# Mutations in an antibody Fv designed against a Pseudomonas peptidase

A tyrosine stands out as the only aromatic residue in the mostly helical site considered here, among acidic side chains and a stretch of small and aliphatic ones. The target is a Pseudomonas peptidase, possibly a single domain of it, and the binder is an antibody Fv. All structures, and every gain, loss or tie described below, are estimated by computation and not measured.

Target sequence: MPLTKANQQLRRDLKAIALNLEQSCVDLGKLAEKLSDADAIALAGLVGTLYEESSRLAGYADEVKARRIVRGKAQ

Starting design: VH: EVQLVESGGGLVQPGGSLRLSCAASGFTYDDYSMHWVRQAPGKGLEWVASIRTSNGKTYYADSVKGRFTISADTSKNTAYLQMNSLRAEDTAVYYCARRPSSGSLDSDDYWGQGTLVTVSS VL: DIQMTQSPSSLSASVGDRVTITCRASQSIYYGLAWYQQKPGKAPKLLIYSDRRLQSGVPSRFSGSRSGTDFTLTISSLQPEDFATYYCQQEDLLGIWTFGQGTKVEIK

The predicted pose of the binder on its target:
Amino acid sequence: MPLTKANQQLRRDLKAIALNLEQSCVDLGKLAEKLSDADAIALAGLVGTLYEESSRLAGYADEVKARRIVRGKAQ
Amino acid sequence: EVQLVESGGGLVQPGGSLRLSCAASGFTYDDYSMHWVRQAPGKGLEWVASIRTSNGKTYYADSVKGRFTISADTSKNTAYLQMNSLRAEDTAVYYCARRPSSGSLDSDDYWGQGTLVTVSS
Amino acid sequence: DIQMTQSPSSLSASVGDRVTITCRASQSIYYGLAWYQQKPGKAPKLLIYSDRRLQSGVPSRFSGSRSGTDFTLTISSLQPEDFATYYCQQEDLLGIWTFGQGTKVEIK
């Protein structure tokens, strides 16, 4: 059975936010190419944290598709 | 249409030198990293060295520092690995691999088919 | 330096089995994890990038997941062409690569 419109939108929103965060990590990686090795290493922890959050949101989108996360009706 | 072709492998005595080449064709961009990855017989993959074209920076595995030098000639679309002071433990198939600038979300990961280096008395 | 610990080192499975391979990073990684398949005498072939994204042409029976520093490659129903060695790989912000030691998937 297809997802409800509310859950289709929730899945799309989660994927879009995850993609935006992932793109930010890519952009930070390109900027890090201009840094000294020491400064790039110092930035790496922050980039890793952002990527973990992106990956977590992508996982939630998968759970919406699998109906383990469900946006219900307003009652 | 995208290809990477390694060459320059062969049999060499310990202490000798070899220069590997990785010729690229079919790429439409010039901001990338080149990597050498080796695999000893029956063993796993070991990253050896990298060069990034945007800043020219090079990095090496500890096992090869001071002995190997990676370089790239972007006008020829070719990367090189100069291997000096070769040891028996350097015996492996050497692959070159190319990836767009760091952090790419795309699946632009290309590998050659490898060139065998045998270091033996 | 980030170390990738891959398990198991080998496994035996039958066609149709569900196969799970894990990789653990010694610390947070900076980009997504990649999974490679390698057959004897061939170069590694990228299967999955960014933790869970399938490379073009890779069958949907392959999937990847991440929980913190633990990463999983799953093959939902093993096929004859899937008998190979699998490697996880990460790239740091400097462009240094680290591979797991590999998992050989053999026919039972």
């Amino acid at each position: 059975m297809p997802l409800t419109k509310a859950n289709q939108q929730l899945r799309r929103d989660l994927k879009a936010i995850a993609l935006n965060l992932e793109q930010s990590c890519v952009d930070l990686g390109k900027l890090a190419e201009k840094l000294s090795d020491a400064d790039a290493i110092a930035l790496a922890g922050l980039v890793g944290t952002l990527y973990e959050e992106s990956s977590r949101l992508a996982g939630y989108a998968d759970e919406v598709k699998a109906r383990r996360i469900v946006r219900g009706k307003a009652q | 249409e995208v290809q990477l072709v390694e060459s320059g492998g062969g049999l060499v005595q310990p202490g000798g030198s070899l220069r590997l080449s990785c010729a690229a064709s079919g790429f439409t961009y010039d901001d990338y990293s080149m990597h050498w990855v080796r695999q000893a017989p029956g063993k796993g993959l070991e990253w050896v060295a990298s060069i990034r074209t945007s800043n020219g920076k090079t990095y090496y595995a500890d096992s090869v520092k001071g002995r190997f030098t990676i370089s790239a000639d972007t006008s020829k679309n070719t990367a090189y690995l100069q291997m000096n002071s070769l040891r028996a433990e350097d015996t492996a198939v050497y692959y070159c691999a190319r990836r767009p600038s760091s952090g790419s979300l795309d699946s632009d990961d290309y590998w050659g088919q490898g060139t065998l280096v045998t270091v033996s008395s | 330096d980030i170390q990738m610990t891959q398990s198991p080192s080998s496994l035996s499975a039958s066609v149709g089995d569900r196969v799970t391979i894990t990789c653990r990073a010694s610390q947070s990684i900076y980009y997504g994890l990649a999974w490679y398949q390698q057959k004897p005498g061939k170069a590694p072939k990228l299967l999955i990038y960014s933790d869970r994204r399938l490379q073009s042409g890779v069958p949907s029976r392959f999937s990847g997941s991440r929980s913190g520093t633990d990463f999983t490659l799953t093959i939902s129903s093993l096929q004859p062409e899937d008998f190979a060695t699998y490697y996880c790989q990460q790239e740091d912000l400097l462009g240094i690569w680290t591979f797991g030691q590999g998992t050989k998937v053999e026919i039972k």

Residues are numbered sequentially along each chain, not by an antibody numbering scheme. In the starting model, the heavy-chain CDR-H2 loop gathers around target Glu33 and Asp37. The light chain meets target Ala44, Val47 and Tyr51, and its arginines pair with target Glu22, Glu52 and Asp62. Each variant is built on and compared with the incumbent, the best design so far.

## 1. Light-chain D51G

The D51G variant ranks lower than the starting design. Light-chain Asp51, in CDR-L2, only grazes target Tyr51 and Ser55, yet with glycine the complex cannot be modelled reliably. Such faint contacts do not explain the loss, though glycine may loosen the loop. Asp51 stays.

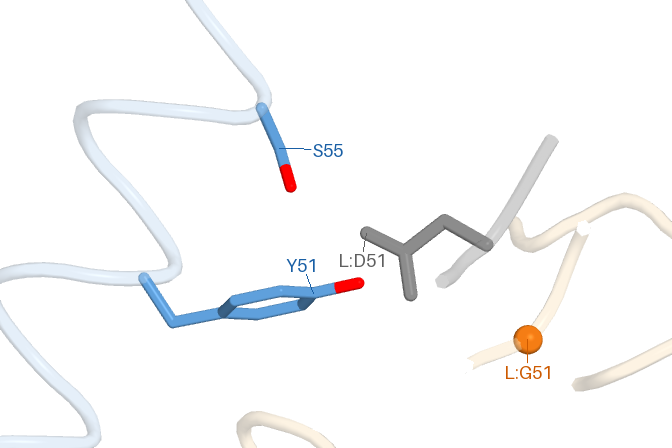
Light-chain D51G beside target Tyr51 and Ser55, with the old side chain in gray, the new residue in orange and target residues in blue. Throughout, dashed lines are the polar contacts of just the one model drawn; the text counts only contacts that most of the models share.

## 2. Light-chain L93M

L93M outperforms the incumbent in silico. Light-chain Leu93, in CDR-L3, rests against target Leu43, Ala44 and Val47, and methionine keeps the same partners. The gain therefore has no obvious source in new contacts, but a longer, more flexible nonpolar side chain may fit this hydrophobic patch more closely. Met93 is carried forward.

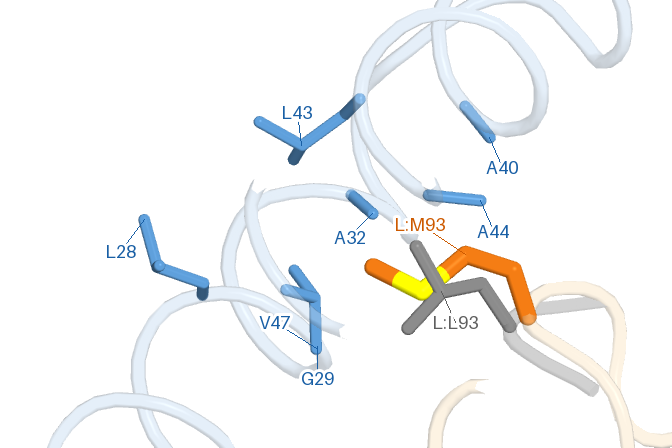
Light-chain L93M with target Ala32, Ala40, Leu43, Ala44 and Val47.

## 3. Light-chain Y31P/D51Q

Y31P/D51Q is predicted to bind worse. In the incumbent, light-chain Tyr31 of CDR-L1 lightly touches target Cys25, Gly29, Val47 and Tyr51, while light-chain Asp51 brushes target Tyr51 and Ser55. The variant has no dependable binding geometry. Proline removes a ring and constrains the backbone, and glutamine removes a charge; either could be responsible, and neither is kept.

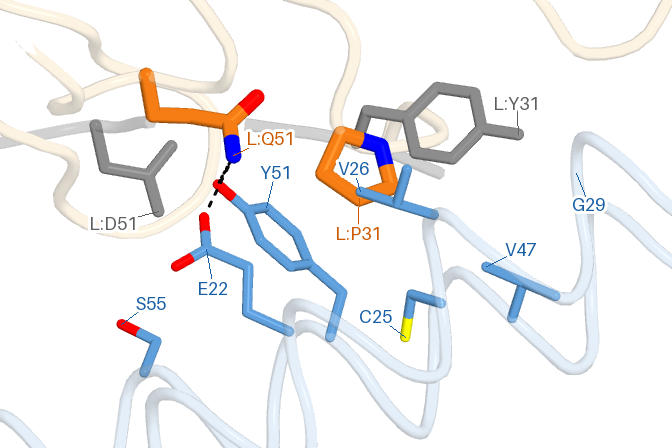
Light-chain Y31P/D51Q with target Cys25, Gly29, Val47, Tyr51 and Ser55.

## 4. Heavy-chain R52K

With R52K, the ranking is essentially unchanged. Heavy-chain Arg52, in CDR-H2, lies against target Glu33 and forms a salt bridge with it, and lysine does both as well. A close approach of like charges between heavy-chain Asp31 and target Glu33 disappears, without evident benefit. Either long cation seems to serve, and the incumbent is retained.

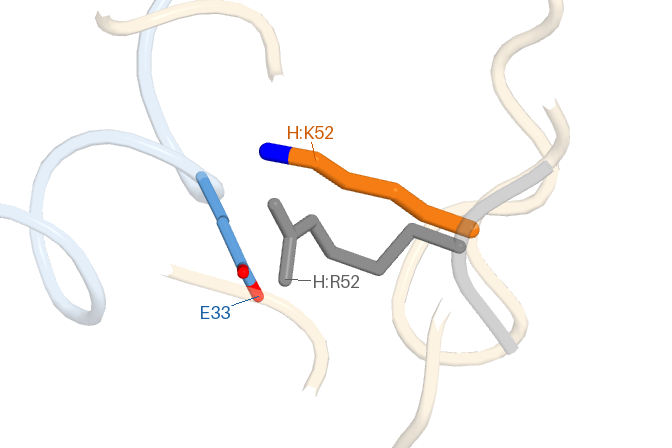
Heavy-chain R52K with target Glu33.

## 5. Heavy-chain Y59L

Y59L underperforms in silico by a wide margin. Heavy-chain Tyr59, in CDR-H2, both lies against target Asp37 and hydrogen-bonds to it; with leucine, the placement of the antibody becomes uncertain. Leucine has neither a hydroxyl nor a flat ring, so it is probably a poor neighbour for the carboxylate. Tyr59 remains.

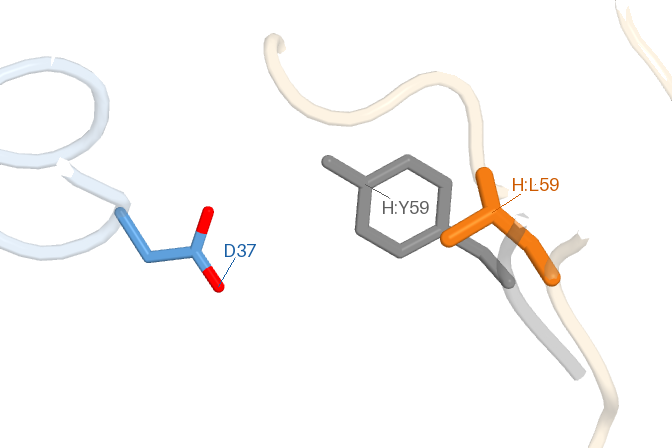
Heavy-chain Y59L with target Asp37.

## 6. Light-chain Y30K/D51L

The Y30K/D51L variant ranks far lower. It replaces light-chain Tyr30, which sits on target Ala44 from CDR-L1, and light-chain Asp51, at the margin of target Tyr51 and Ser55. No reliable complex emerges. Lysine brings a charge to a largely nonpolar surface and leucine removes one near a hydroxyl, but their effects cannot be separated. Both are discarded.

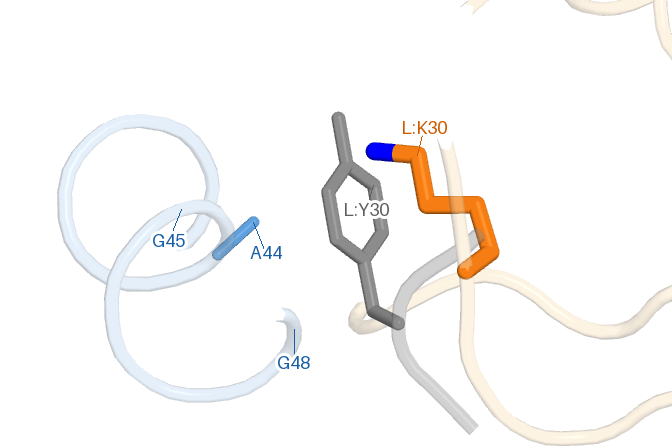
Light-chain Y30K near target Ala44, Gly45 and Gly48, with the variant superimposed on the earlier design's pose.

## 7. Light-chain Y30I/G32S

Y30I/G32S is predicted to bind much worse. Before mutation, light-chain Tyr30 contacts target Ala44 and light-chain Gly32 just reaches target Tyr51; afterwards, the binding mode is poorly defined. A β-branched isoleucine, or a side chain added where glycine had none, could disturb CDR-L1 against the helix. The pair does not show which, and the incumbent stands.

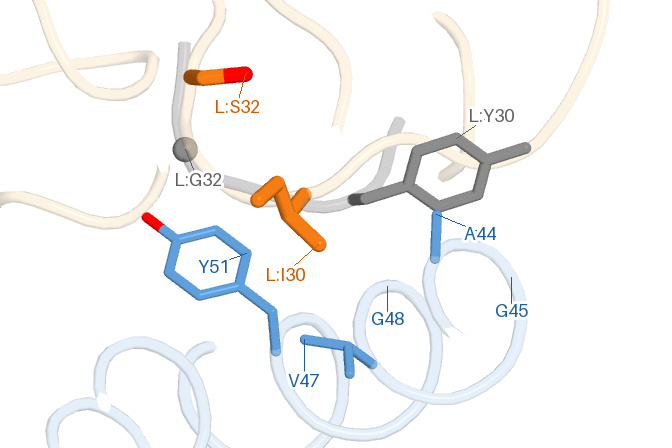
Light-chain Y30I/G32S with target Ala44, Val47, Gly48 and Tyr51.

## 8. Heavy-chain S54Q and light-chain Y30F

S54Q/Y30F underperforms the incumbent in silico. Heavy-chain Ser54, in CDR-H2, hydrogen-bonds to target Glu33, whereas the longer glutamine finds no stable partner. Light-chain Phe30 preserves the tyrosine's contact with target Ala44, and heavy-chain Asp31 no longer sits close to target Glu33. The lost hydrogen bond is a plausible cause, although neither mutation is isolated. Neither is adopted.

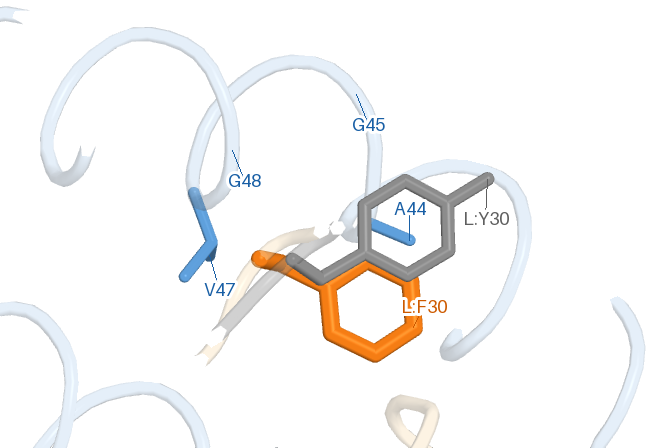
Light-chain Y30F with target Ala44, Gly45, Val47 and Gly48.

## 9. Heavy-chain R52Y and light-chain Y30F

R52Y/Y30F ranks far below the incumbent. Tyrosine cannot reproduce the salt bridge from heavy-chain Arg52 to target Glu33, and the model no longer settles on a trustworthy arrangement. Light-chain Phe30 still reached target Ala44 in variant 8, and lysine was tolerated at heavy-chain position 52, so the missing charge is the likelier, though unproven, cause. The variant is set aside.

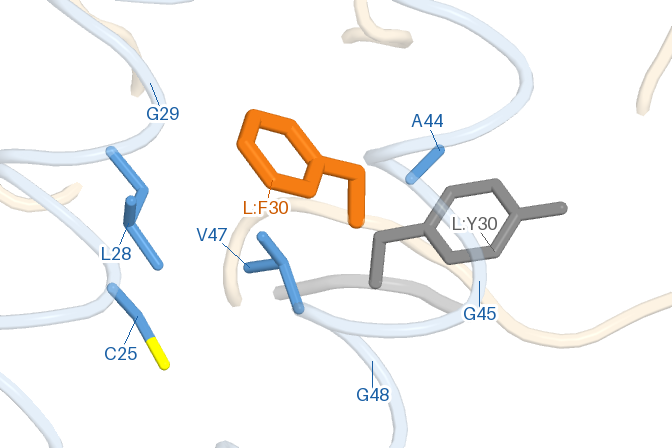
Light-chain Y30F with nearby target residues, including Ala44, Val47 and Gly48.

## 10. Heavy-chain K57M and light-chain L94N

For K57M/L94N, predicted binding is worse. Heavy-chain Lys57, in CDR-H2, forms a salt bridge with target Asp37 and a hydrogen bond to the backbone of target Leu35, while light-chain Leu94, in CDR-L3, leans on target Asp37 and Ile41. The variant docks differently, with Met57 making no lasting contact and Asn94 only skimming target Arg12. Losing both a charge and a nonpolar contact around Asp37 may release this end of the interface. Both original residues stay.

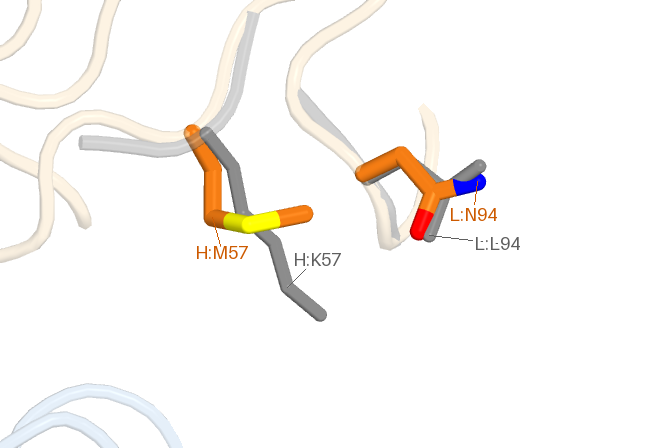
Heavy-chain K57M and light-chain L94N, with the old binder superimposed on the new pose and no target residue near enough to draw.

## 11. Light-chain Y30S

Y30S ranks far higher. Where light-chain Tyr30 rested on target Ala44, serine hydrogen-bonds to that residue's backbone. With target Gly45 and Gly48 nearby, the helix backbone is relatively exposed, and a compact polar side chain may suit it better than a bulky ring. Ser30 joins Met93 in the new incumbent.

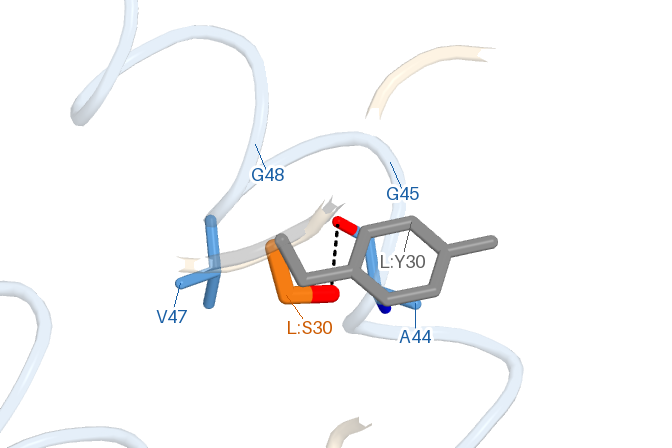
Light-chain Y30S with target Ala44, Gly45, Val47 and Gly48.

## 12. Heavy-chain G103A

G103A performs about as well as the incumbent in silico. Heavy-chain Gly103, in CDR-H3, has only a glancing contact with target Val26, and alanine has no persistent one. Heavy-chain Ser101 gains a hydrogen bond to target Glu33, but this brings no net advantage. Gly103 is kept.

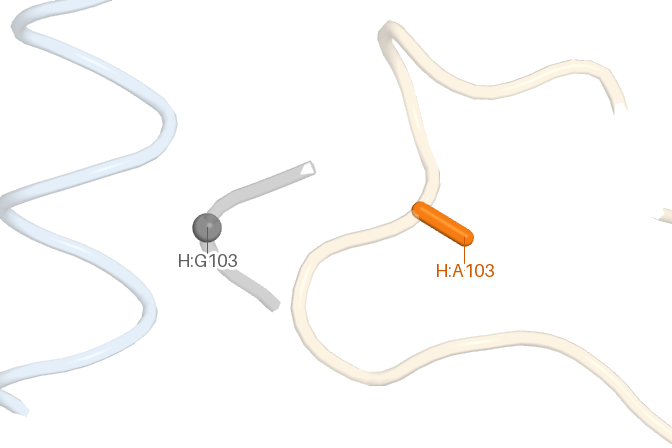
Heavy-chain G103A, with the old binder overlaid on the new pose and no target residue within drawing range.

## 13. Heavy-chain R52K and light-chain S30H

R52K/S30H is predicted to bind better. Heavy-chain Lys52 maintains the packing and salt bridge with target Glu33. Light-chain His30 gives up the serine's backbone hydrogen bond and instead lies against target Ala44. Elsewhere, light-chain Tyr31 now packs against target Tyr51, and light-chain Met93 extends to target Ala32 and Ala40.

Histidine, polar and smaller than tyrosine, may allow the neighbouring side chains to seat more fully. The neutral result of R52K in variant 4 points toward His30, but that was a different background, so the gain belongs to the pair. Both are carried forward.

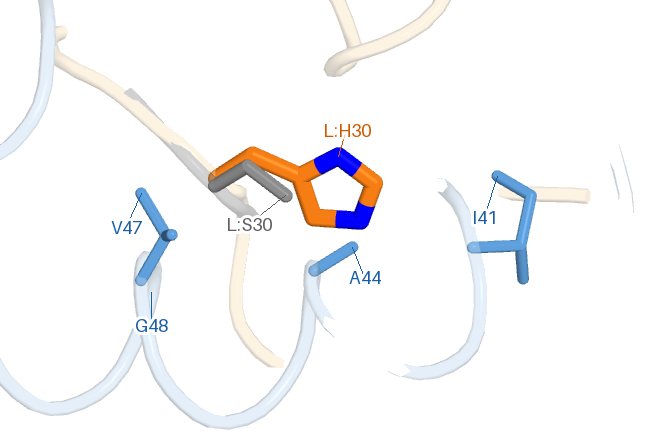
Light-chain S30H with target Ile41, Ala44, Val47 and Gly48.

## 14. Heavy-chain S102P

S102P ranks level with the incumbent. Heavy-chain Ser102, in CDR-H3, has no consistent target partner at this stage, while proline lies against target Lys30. The added contact may be too minor to matter, or may be offset by a stiffer loop. The mutation is not retained.

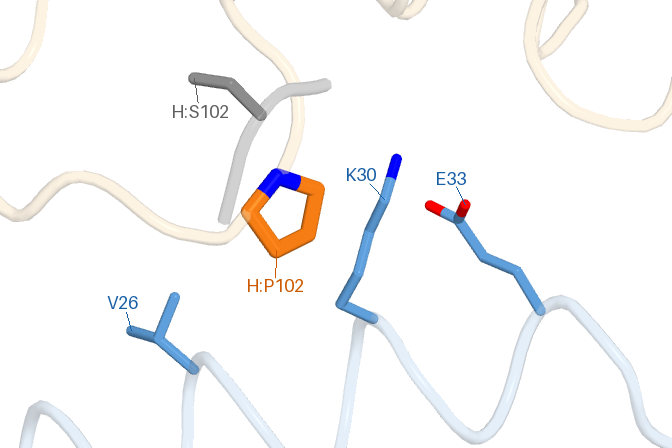
Heavy-chain S102P with target Val26, Lys30 and Glu33, the old binder being superimposed on the new pose.

## 15. Light-chain Y31M

Y31M underperforms markedly in silico. Light-chain Tyr31 packs against target Val47 and Tyr51, which methionine scarcely reaches. Heavy-chain Leu105 also loses its contact with target Val26, and light-chain Arg52 loses its hydrogen bonds to the side chain and backbone of target Ser55. The rigid ring thus appears to support the wider interface in a way a flexible chain cannot. Tyr31 stays.

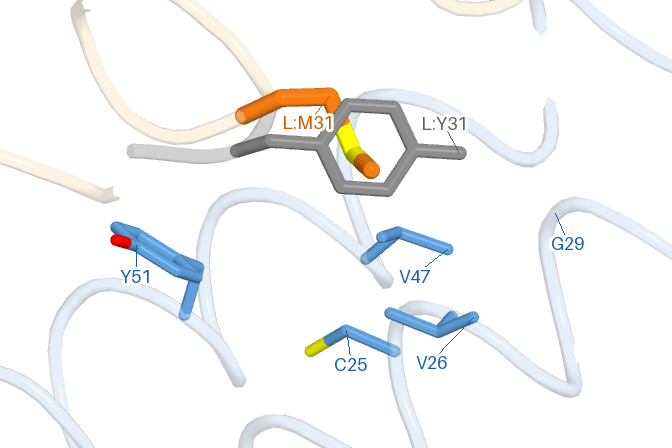
Light-chain Y31M with target Cys25, Val26, Gly29, Val47 and Tyr51.

## Final design and what the target favors

The best design is variant 13, which differs from the start by heavy-chain R52K and light-chain Y30H/L93M. It ranks far higher than the starting design, and its interface is predicted with confidence.

Final design: VH: EVQLVESGGGLVQPGGSLRLSCAASGFTYDDYSMHWVRQAPGKGLEWVASIKTSNGKTYYADSVKGRFTISADTSKNTAYLQMNSLRAEDTAVYYCARRPSSGSLDSDDYWGQGTLVTVSS VL: DIQMTQSPSSLSASVGDRVTITCRASQSIHYGLAWYQQKPGKAPKLLIYSDRRLQSGVPSRFSGSRSGTDFTLTISSLQPEDFATYYCQQEDMLGIWTFGQGTKVEIK

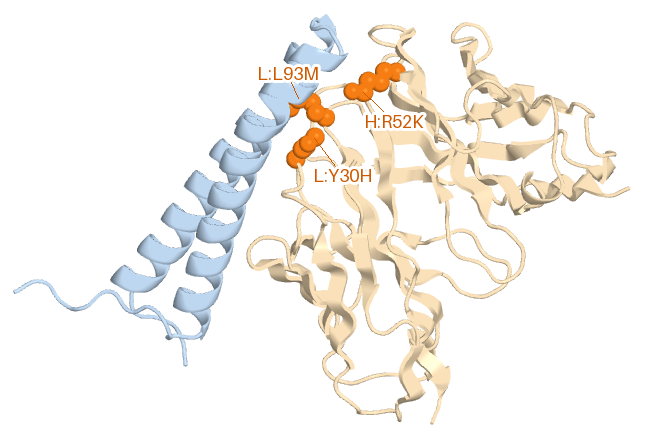
The whole final complex, with the target in pale blue, the binder in pale orange and side chains that differ from the start as orange spheres.

Around target Glu33 and Asp37, the predictions favor cations and hydrogen-bonding groups: lysine or arginine at heavy-chain position 52, with heavy-chain Ser54, Lys57 and Tyr59. Tyr59 is the only one of these whose importance is shown by a single mutation.

On the nonpolar surface from target Ala40 to Tyr51, they favor flexible light-chain Met93 and aromatic light-chain Tyr31, with light-chain Leu94 alongside. Light-chain position 30, facing target Ala44, does best with a polar residue smaller than tyrosine, either serine or, together with heavy-chain Lys52, histidine.

Light-chain Asp51 is best preserved: it hydrogen-bonds to target Ser55 in the final model, and every variant replacing it ranks lower. Salt bridges from light-chain Arg52 and Arg53 to target Asp62 and Glu22, and from heavy-chain Asp31 to target Lys30, also contribute to the modelled interface but are untested, as is the packing of heavy-chain Leu105.

The predictions disfavor removing the charges and hydroxyls of CDR-H2 or the ring of light-chain Tyr31. Lysine or isoleucine at light-chain position 30 and serine at light-chain position 32 also warrant caution, although each appears only in a paired mutation. The changes tried at heavy-chain positions 102 and 103 offer no predicted gain.